# Design review: a minibinder for protein-glutamate methylesterase/protein-glutamine glutaminase

The target is protein-glutamate methylesterase/protein-glutamine glutaminase, and the sequence used here may cover just one domain of it. The site spans a helix bearing both hydrophobic and charged side chains, together with neighbouring strands and loops.

Target sequence: MAEANIMIVEDEVLFAKDLKDLLESWGYTVPALVSTGEEAIEKAGEMKPDLVLMDIVLKGGMDGIESADLIRTRFKIPVVYLTAYADDETVQRAKITEPYGYVLKPLEERDLHVTLEIALYMYAKYGVRTKEN

Starting minibinder, 86 residues: DDDEDEAAEAFLRGQRRKLSKIVSELFRKDDDDDDDDDDDDLIDRLTDIRSDLMRFDSSSRYFRVRKEFMLTNVTMLIAFLRAQLQ

In silico complex, binder last:
Amino acid sequence: MAEANIMIVEDEVLFAKDLKDLLESWGYTVPALVSTGEEAIEKAGEMKPDLVLMDIVLKGGMDGIESADLIRTRFKIPVVYLTAYADDETVQRAKITEPYGYVLKPLEERDLHVTLEIALYMYAKYGVRTKEN
Amino acid sequence: DDDEDEAAEAFLRGQRRKLSKIVSELFRKDDDDDDDDDDDDLIDRLTDIRSDLMRFDSSSRYFRVRKEFMLTNVTMLIAFLRAQLQ
Repeated sequence: MAEANIMIVEDEVLFAKDLKDLLESWGYTVPALVSTGEEAIEKAGEMKPDLVLMDIVLKGGMDGIESADLIRTRFKIPVVYLTAYADDETVQRAKITEPYGYVLKPLEERDLHVTLEIALYMYAKYGVRTKEN
Repeated sequence: DDDEDEAAEAFLRGQRRKLSKIVSELFRKDDDDDDDDDDDDLIDRLTDIRSDLMRFDSSSRYFRVRKEFMLTNVTMLIAFLRAQLQ
């Protein structure tokens, strides 16, 4: 459908590769797979993807919520969270970053697809209307 | 219990199927002259999905969280579409 560049931030290598294959099967392009929040910020600035698919729990010093907030505020790139962990406190922290969607692990592929489509739809329409202001 | 999990899966799959159909309709370019009526219909259908998700409960944390994520995604889309109609 619409071509979109989606960066994946996930520290489980085999799962990240499976996600890449899945997104490509739907017509998306995955220009980068990164495994830490710090790498995600660096690559987002370099590559300017259309969307970041971000695991909340990452190895290293920065979690996915901190990384997503910086990516949103510095680069204005939408983030969709992918996570196995969803206690109320974590979800409330994530909501403050104003993400474009959430998907739960273990993954339902069709849930991920529709969530990405919603996020990309809102991002495309929001960008047009915001620029008019 | 396994029967409850099967029912929860079927319920959530049904709501996701409805949601996917609405999203597909959103991506189609409006060739029609009556696009305001189409937008109101889509918002009404999304609101029905939201209401059904709000009433859903499960003894499984997995299905409760899966419903909460879908509910959040649907709620955001409703708010976005309503802002577009202003």

The binder's first helix lies against the target helix, from Arg110 to Tyr121. Its third helix touches that helix too, and covers the target's strand and loops from Tyr100 to Glu108.

All structures here are predicted, and every effect rests on a computed assessment of the interface rather than a measurement. Each round changes the parent sequence, meaning the best binder design up to that point.

## The ends and middle of the third helix

Round 1 pairs p.Phe80Leu with p.Gln84Ser, and the takeaway is that predicted binding deteriorates. Binder Phe80, near the end of the third helix, rests on target Tyr121, Met122 and Lys125. Leucine keeps Met122 but shifts toward target Tyr126 and Arg129, while the serine also meets Tyr126. The new contacts may be a poor substitute for a broad aromatic face, though neither change is tested alone.

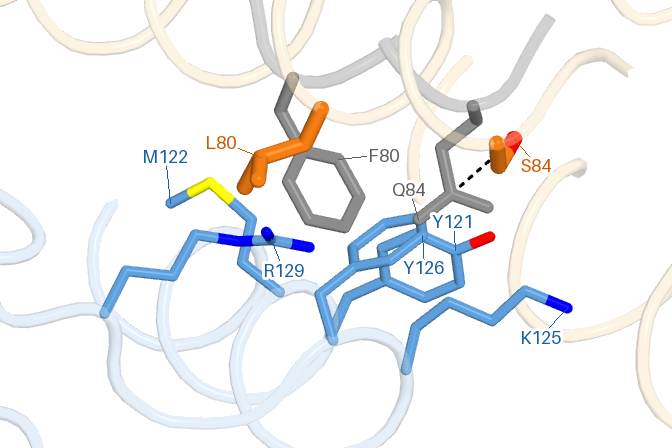
The changes p.Phe80Leu and p.Gln84Ser, with old side chains gray, new ones orange, and target Tyr121, Met122, Lys125, Tyr126 and Arg129 blue. Each close-up shows one of several predicted models, with close polar atoms joined by dashes; the text counts only contacts that most of the models share.

In round 2, p.Leu19Val with p.Tyr62His pushes modelled binding sharply downward. On the binder's first helix, Leu19 sits against target Val114 and Ile118, which the shorter valine only grazes. On the third, Tyr62 covers target Leu104 and Pro106 and hydrogen-bonds to the Pro106 backbone, whereas histidine finds no lasting partner. Either loss could account for the drop.

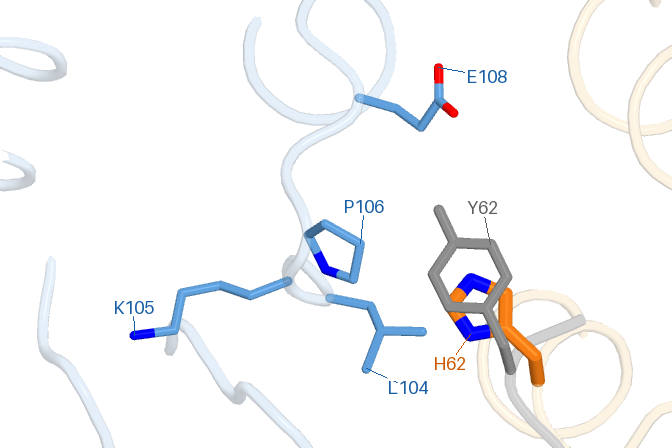
The p.Tyr62His change beside target Leu104, Lys105, Pro106 and Glu108.

Round 3 tries p.Tyr62Phe alone, and the variant is predicted to be a much worse binder than the parent sequence. The ring still lies on target Leu104 and Pro106, but without a hydroxyl it cannot bond to the Pro106 backbone. That hydrogen bond therefore appears to be an important anchor.

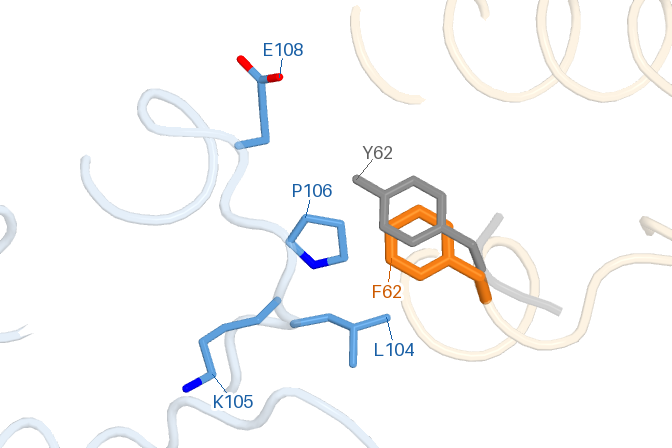
The p.Tyr62Phe change with the target stretch from Leu104 to Pro106, and Glu108.

For round 4's p.Arg66Ala variant, we'd expect binding to be far weaker than the parent sequence's. Binder Arg66 runs along target Leu104 and Glu108 and forms a salt bridge with Asp111. Alanine merely brushes Leu104. This acidic patch probably rewards both the reach and the positive charge of arginine.

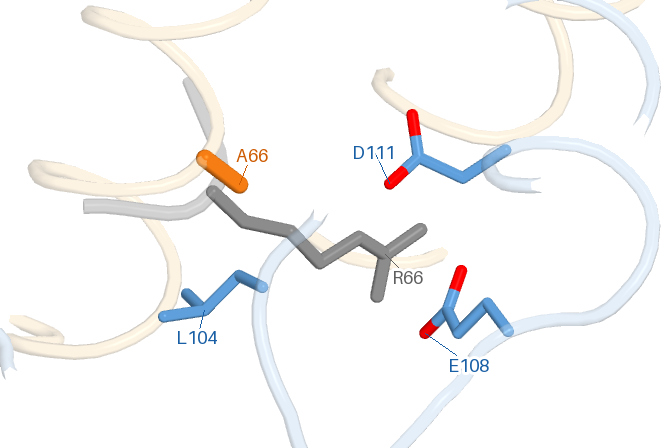
The p.Arg66Ala change facing target Leu104, Glu108 and Asp111.

Round 5 combines p.Thr72Phe and p.Asn73Ala, and here predicted binding improves. Binder Thr72 touches target Tyr102, and phenylalanine extends that contact to Gly101. Binder Asn73 hydrogen-bonds to target Thr115 and the Tyr102 backbone, while alanine gives up those bonds and only skims Ile118. Added nonpolar surface may outweigh the lost polar contacts, but the credit belongs to the pair. Both changes enter the parent sequence.

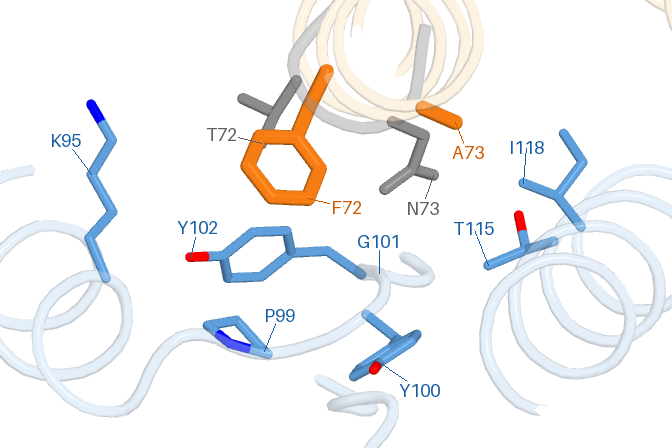
The changes p.Thr72Phe and p.Asn73Ala among target residues including Gly101, Tyr102, Thr115 and Ile118.

## Across the target's strand and helix

In round 6, p.Val65Pro drives computed binding steeply down. Like the valine, proline contacts target Leu104, and it adds Tyr85, although binder Arg61 loses its hydrogen bond to the backbone of target Ala86. Proline lacks the amide hydrogen that a helix relies on, so distortion of the binder's third helix is a plausible cause.

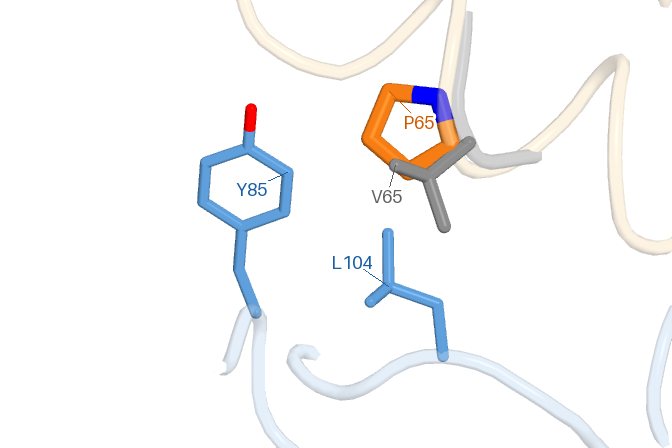
The p.Val65Pro change next to target Tyr85 and Leu104.

Round 7's p.Arg66His variant is modelled as a far poorer binder than the parent sequence. It cannot be placed reliably on the target, so there are no new contacts to interpret. Histidine is shorter than arginine and mostly uncharged, and like alanine it would presumably forfeit the salt bridge to target Asp111.

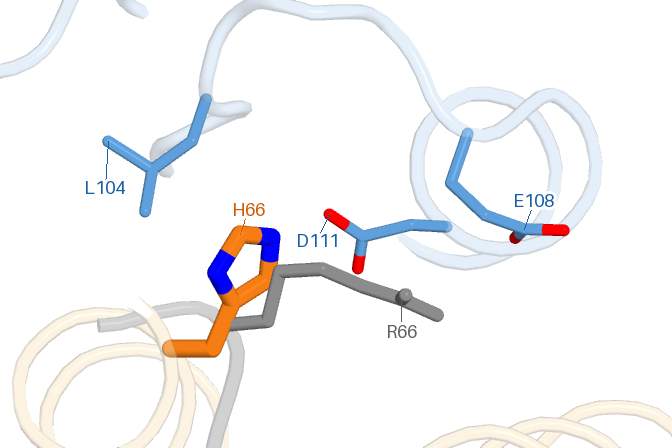
The p.Arg66His change shown with target Leu104, Glu108 and Asp111.

With p.Leu26Ile and p.Leu77Lys in round 8, we'd expect much weaker binding than the parent sequence offers. Beforehand, binder Leu26 leans on target Tyr121, and binder Leu77 on target Ile118 and Met122. The variant's binding arrangement is uncertain. Placing a charge against that hydrophobic patch is a likely liability, though the isoleucine may contribute.

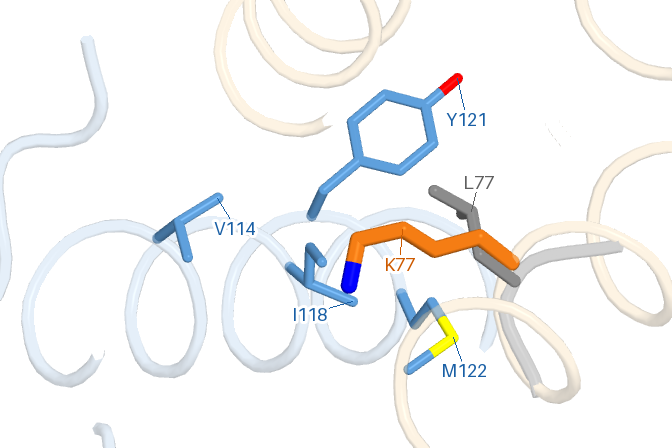
The p.Leu77Lys change, with the variant overlaid on the earlier design's pose, near target Val114, Ile118, Tyr121 and Met122.

## The rim of the site

The takeaway for round 9's p.Arg61Gly is that predicted binding holds steady. Binder Arg61 hydrogen-bonds to the backbone of Ala86 in a target loop, and glycine makes no persistent contact. This bond seems dispensable, unlike the one from binder Tyr62. The parent sequence keeps its arginine.

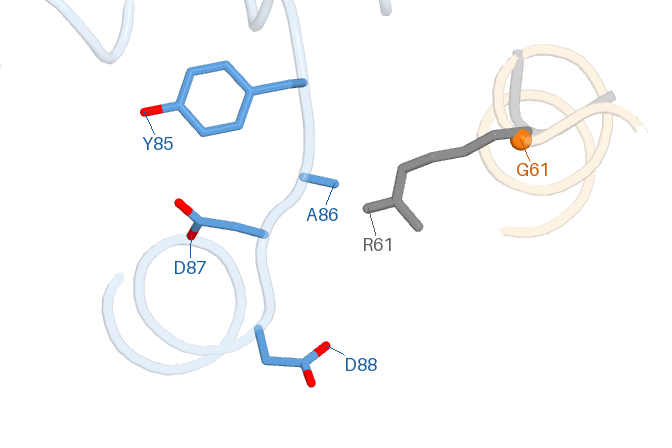
The p.Arg61Gly change alongside target Tyr85, Ala86, Asp87 and Asp88.

In round 10, p.Phe27Trp pushes modelled binding upward. Phe27, on the binder's first helix, contacts target Ala2, Glu117 and Tyr121. Tryptophan stays against Ala2 and Tyr121, reaches Leu120 and forms a hydrogen bond with Glu117. The indole likely suits this mixed surface because it offers a larger ring system and an NH donor together. The change is carried forward.

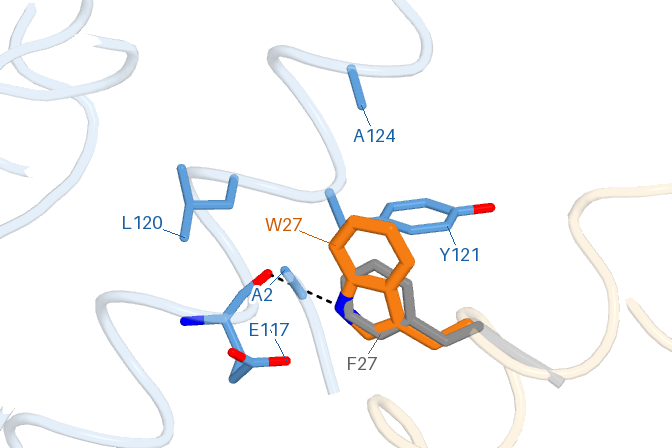
The p.Phe27Trp change amid target Ala2, Glu117, Leu120, Tyr121 and Ala124.

Round 11's p.Asp31Pro variant is predicted to be about as good a binder as the parent sequence. Position 31 lies in a binder loop, where neither residue keeps in touch with the target. Loops generally accommodate proline more easily than helices do, which may explain the contrast with round 6. The change is not retained.

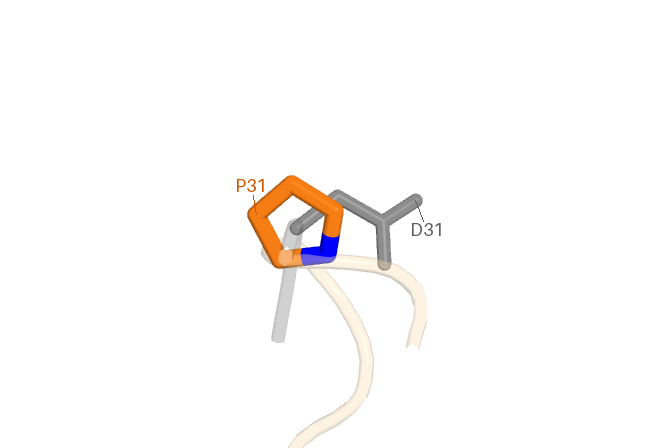
The p.Asp31Pro change, with no target residue near enough to be drawn.

## Along the target helix and its flanking loops

For p.Leu26Ile with p.Met76His in round 12, we'd expect binding well below the parent sequence's. Isoleucine preserves the contact with target Tyr121. Binder Met76 spans target Tyr100 and Met122, but histidine holds only Met122. Packing also lapses between binder Tyr62 and target Pro106, and between binder Leu77 and target Met122. The third helix may be seated less well, and either change could be responsible.

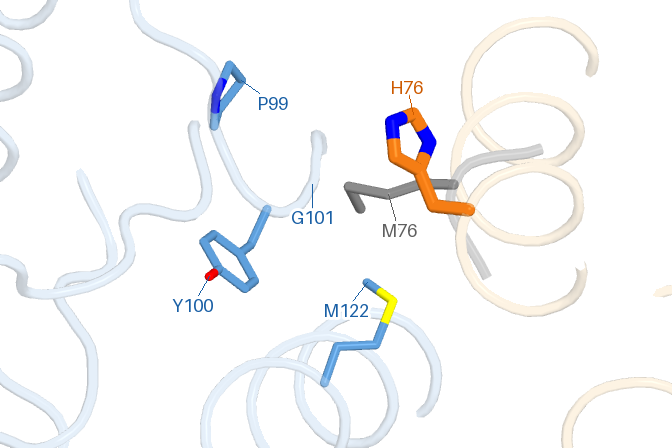
The p.Met76His change near target Pro99, Tyr100, Gly101 and Met122.

Round 13 brings p.Leu26Val and p.Ala73Glu, and the upshot is that computed binding deteriorates. Valine still meets target Tyr121. Where alanine hardly reaches the target, glutamate presses against Thr115 and Ile118 and hydrogen-bonds to Thr115. These added contacts do not explain a decline. Partial burial of the carboxylate might, as might the smaller side chain at binder position 26.

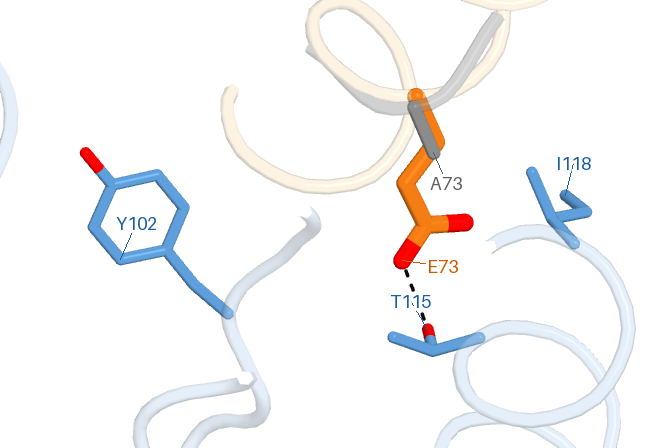
The p.Ala73Glu change with target Tyr102, Thr115 and Ile118.

In round 14, p.Asp33Glu plus p.Leu81Asp moves predicted binding downward. Binder loop position 33 has no stable target contact before or after, and the aspartate at 81 loses only a glancing touch on target Tyr121. Farther away, binder Tyr62 loses its bond to the target's Pro106 backbone. The local contacts explain little, but aspartate's low helix propensity could unsettle the third helix.

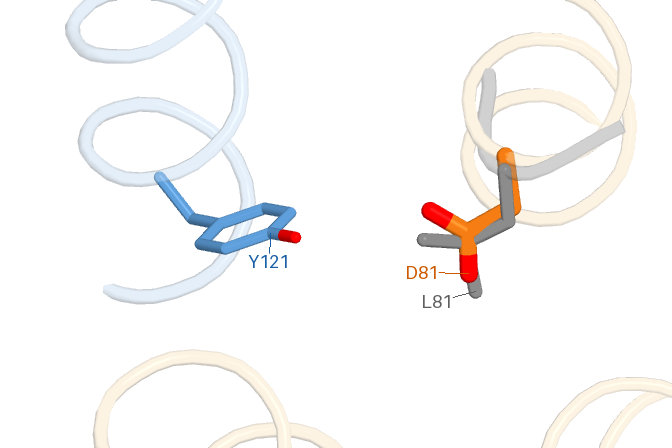
The p.Leu81Asp change beside target Tyr121.

Round 15's variant, carrying p.Leu19Val and p.Leu77Ile, is modelled as a much worse binder than the parent sequence. As in round 2, valine scarcely reaches target Val114 and Ile118. Isoleucine at binder position 77 keeps target Ile118 but lets go of Met122. Both changes preserve hydrophobicity yet thin the packing, which suggests that length and branching matter against this helix.

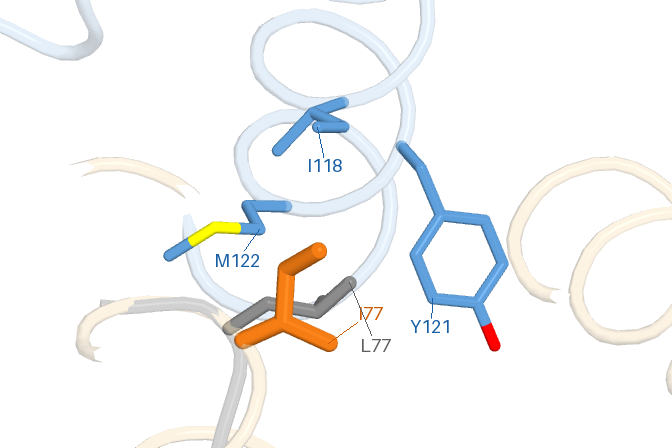
The p.Leu77Ile change opposite target Ile118, Tyr121 and Met122.

For round 16's p.Met76Lys variant, we'd expect binding on par with the parent sequence's. Lysine spans target Tyr100 and Met122 just as methionine does. Its long, flexible chain probably supplies similar packing while leaving the charge within reach of solvent. Methionine stays in the parent sequence.

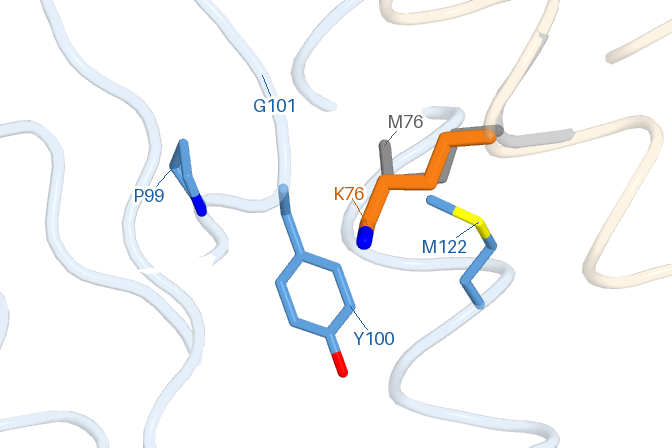
The p.Met76Lys change with target Pro99, Tyr100, Gly101 and Met122.

The takeaway for p.Ser20Ala in round 17 is that predicted binding stays level. Ser20, on the binder's first helix, lightly touches target Val114, and alanine settles against it more fully. The extra nonpolar contact is apparently too small to matter, and the change is not adopted.

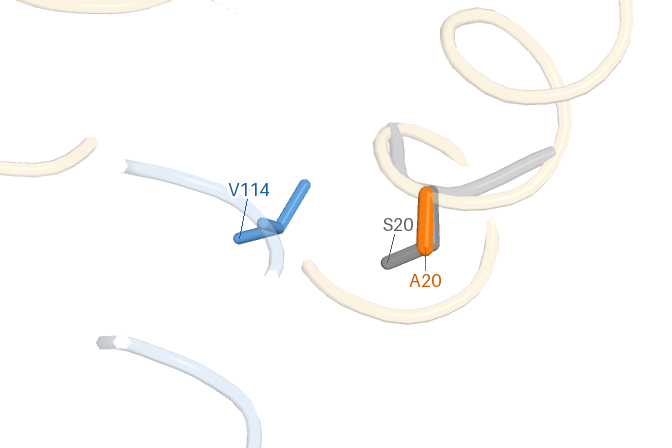
The p.Ser20Ala change next to target Val114.

In round 18, p.Leu26Phe with p.Val65Leu sends computed binding sharply downward. Phenylalanine maintains the contact with target Tyr121, while leucine keeps target Leu104 and exchanges Ala86 for Tyr85. Despite new contacts elsewhere, binder Tyr62 loses both its packing and its hydrogen bond with target Pro106. Extra bulk at either position may shift the binder off that anchor.

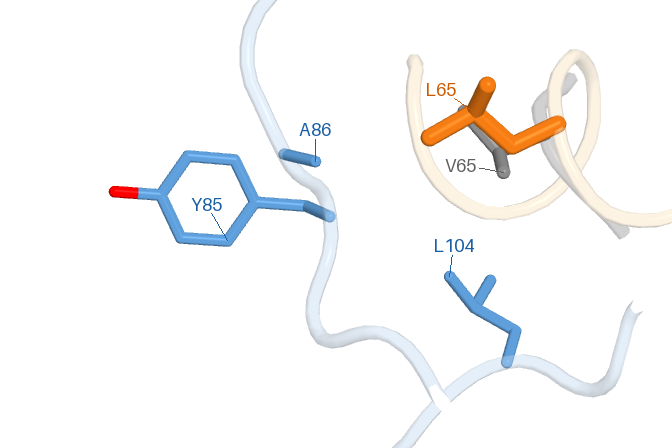
The p.Val65Leu change among target Tyr85, Ala86 and Leu104.

Round 19 joins p.Leu19Met and p.Met76Val, giving a predicted worse binder than the parent sequence. Methionine at binder position 19 keeps target Val114 but loses Ile118, and valine at 76 keeps target Met122 but loses Tyr100. Each stops bridging its former partners, a plausible cost that cannot be divided between the changes.

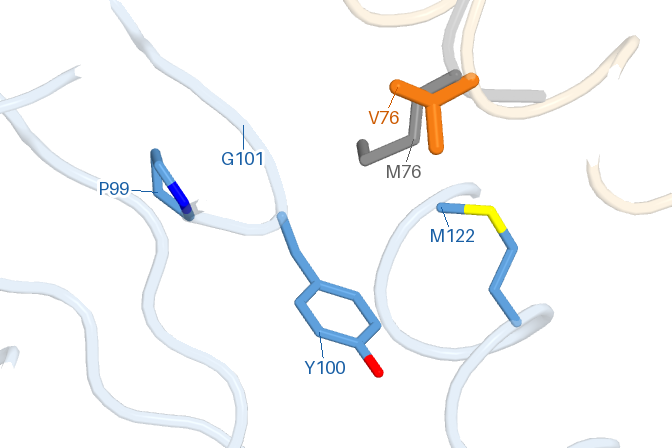
The p.Met76Val change facing target Pro99, Tyr100, Gly101 and Met122.

## The interface as a whole

The best design overall carries p.Phe27Trp, p.Thr72Phe and p.Asn73Ala. It is predicted to bind better than the starting design, and its interface is modelled with confidence.

Final sequence: DDDEDEAAEAFLRGQRRKLSKIVSELWRKDDDDDDDDDDDDLIDRLTDIRSDLMRFDSSSRYFRVRKEFMLFAVTMLIAFLRAQLQ

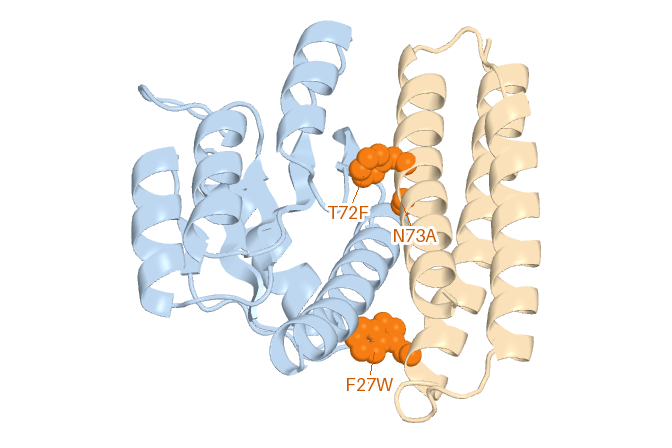
The whole final complex, with the target pale blue, the binder pale orange, and side chains that differ from the start as orange spheres.

On the binder's third helix, the predictions favor tyrosine at 62, with its hydroxyl on the target's Pro106 backbone, and arginine at 66, paired with target Asp111. They also favor phenylalanine at 72 together with alanine at 73. On the first helix, they prefer tryptophan at 27, which combines aromatic packing with a bond to target Glu117.

Against the target helix, the favored designs keep leucine at binder positions 19, 26 and 77 and phenylalanine at 80, although that evidence comes entirely from paired changes. Binder position 76 seems to need a long, flexible side chain, methionine or lysine, that reaches both target Tyr100 and Met122. Binder Phe69 covers target Thr83 and Tyr102 through Leu104, but is never varied.

The predictions argue against proline in place of binder Val65, and against shorter, uncharged replacements for Arg66. More tentatively, they disfavor added bulk at binder position 65, a shorter side chain at 19, and the charged residues tried at 73, 77 and 81. Overall, they favor extending aromatic contact while leaving the Tyr62 and Arg66 anchors undisturbed.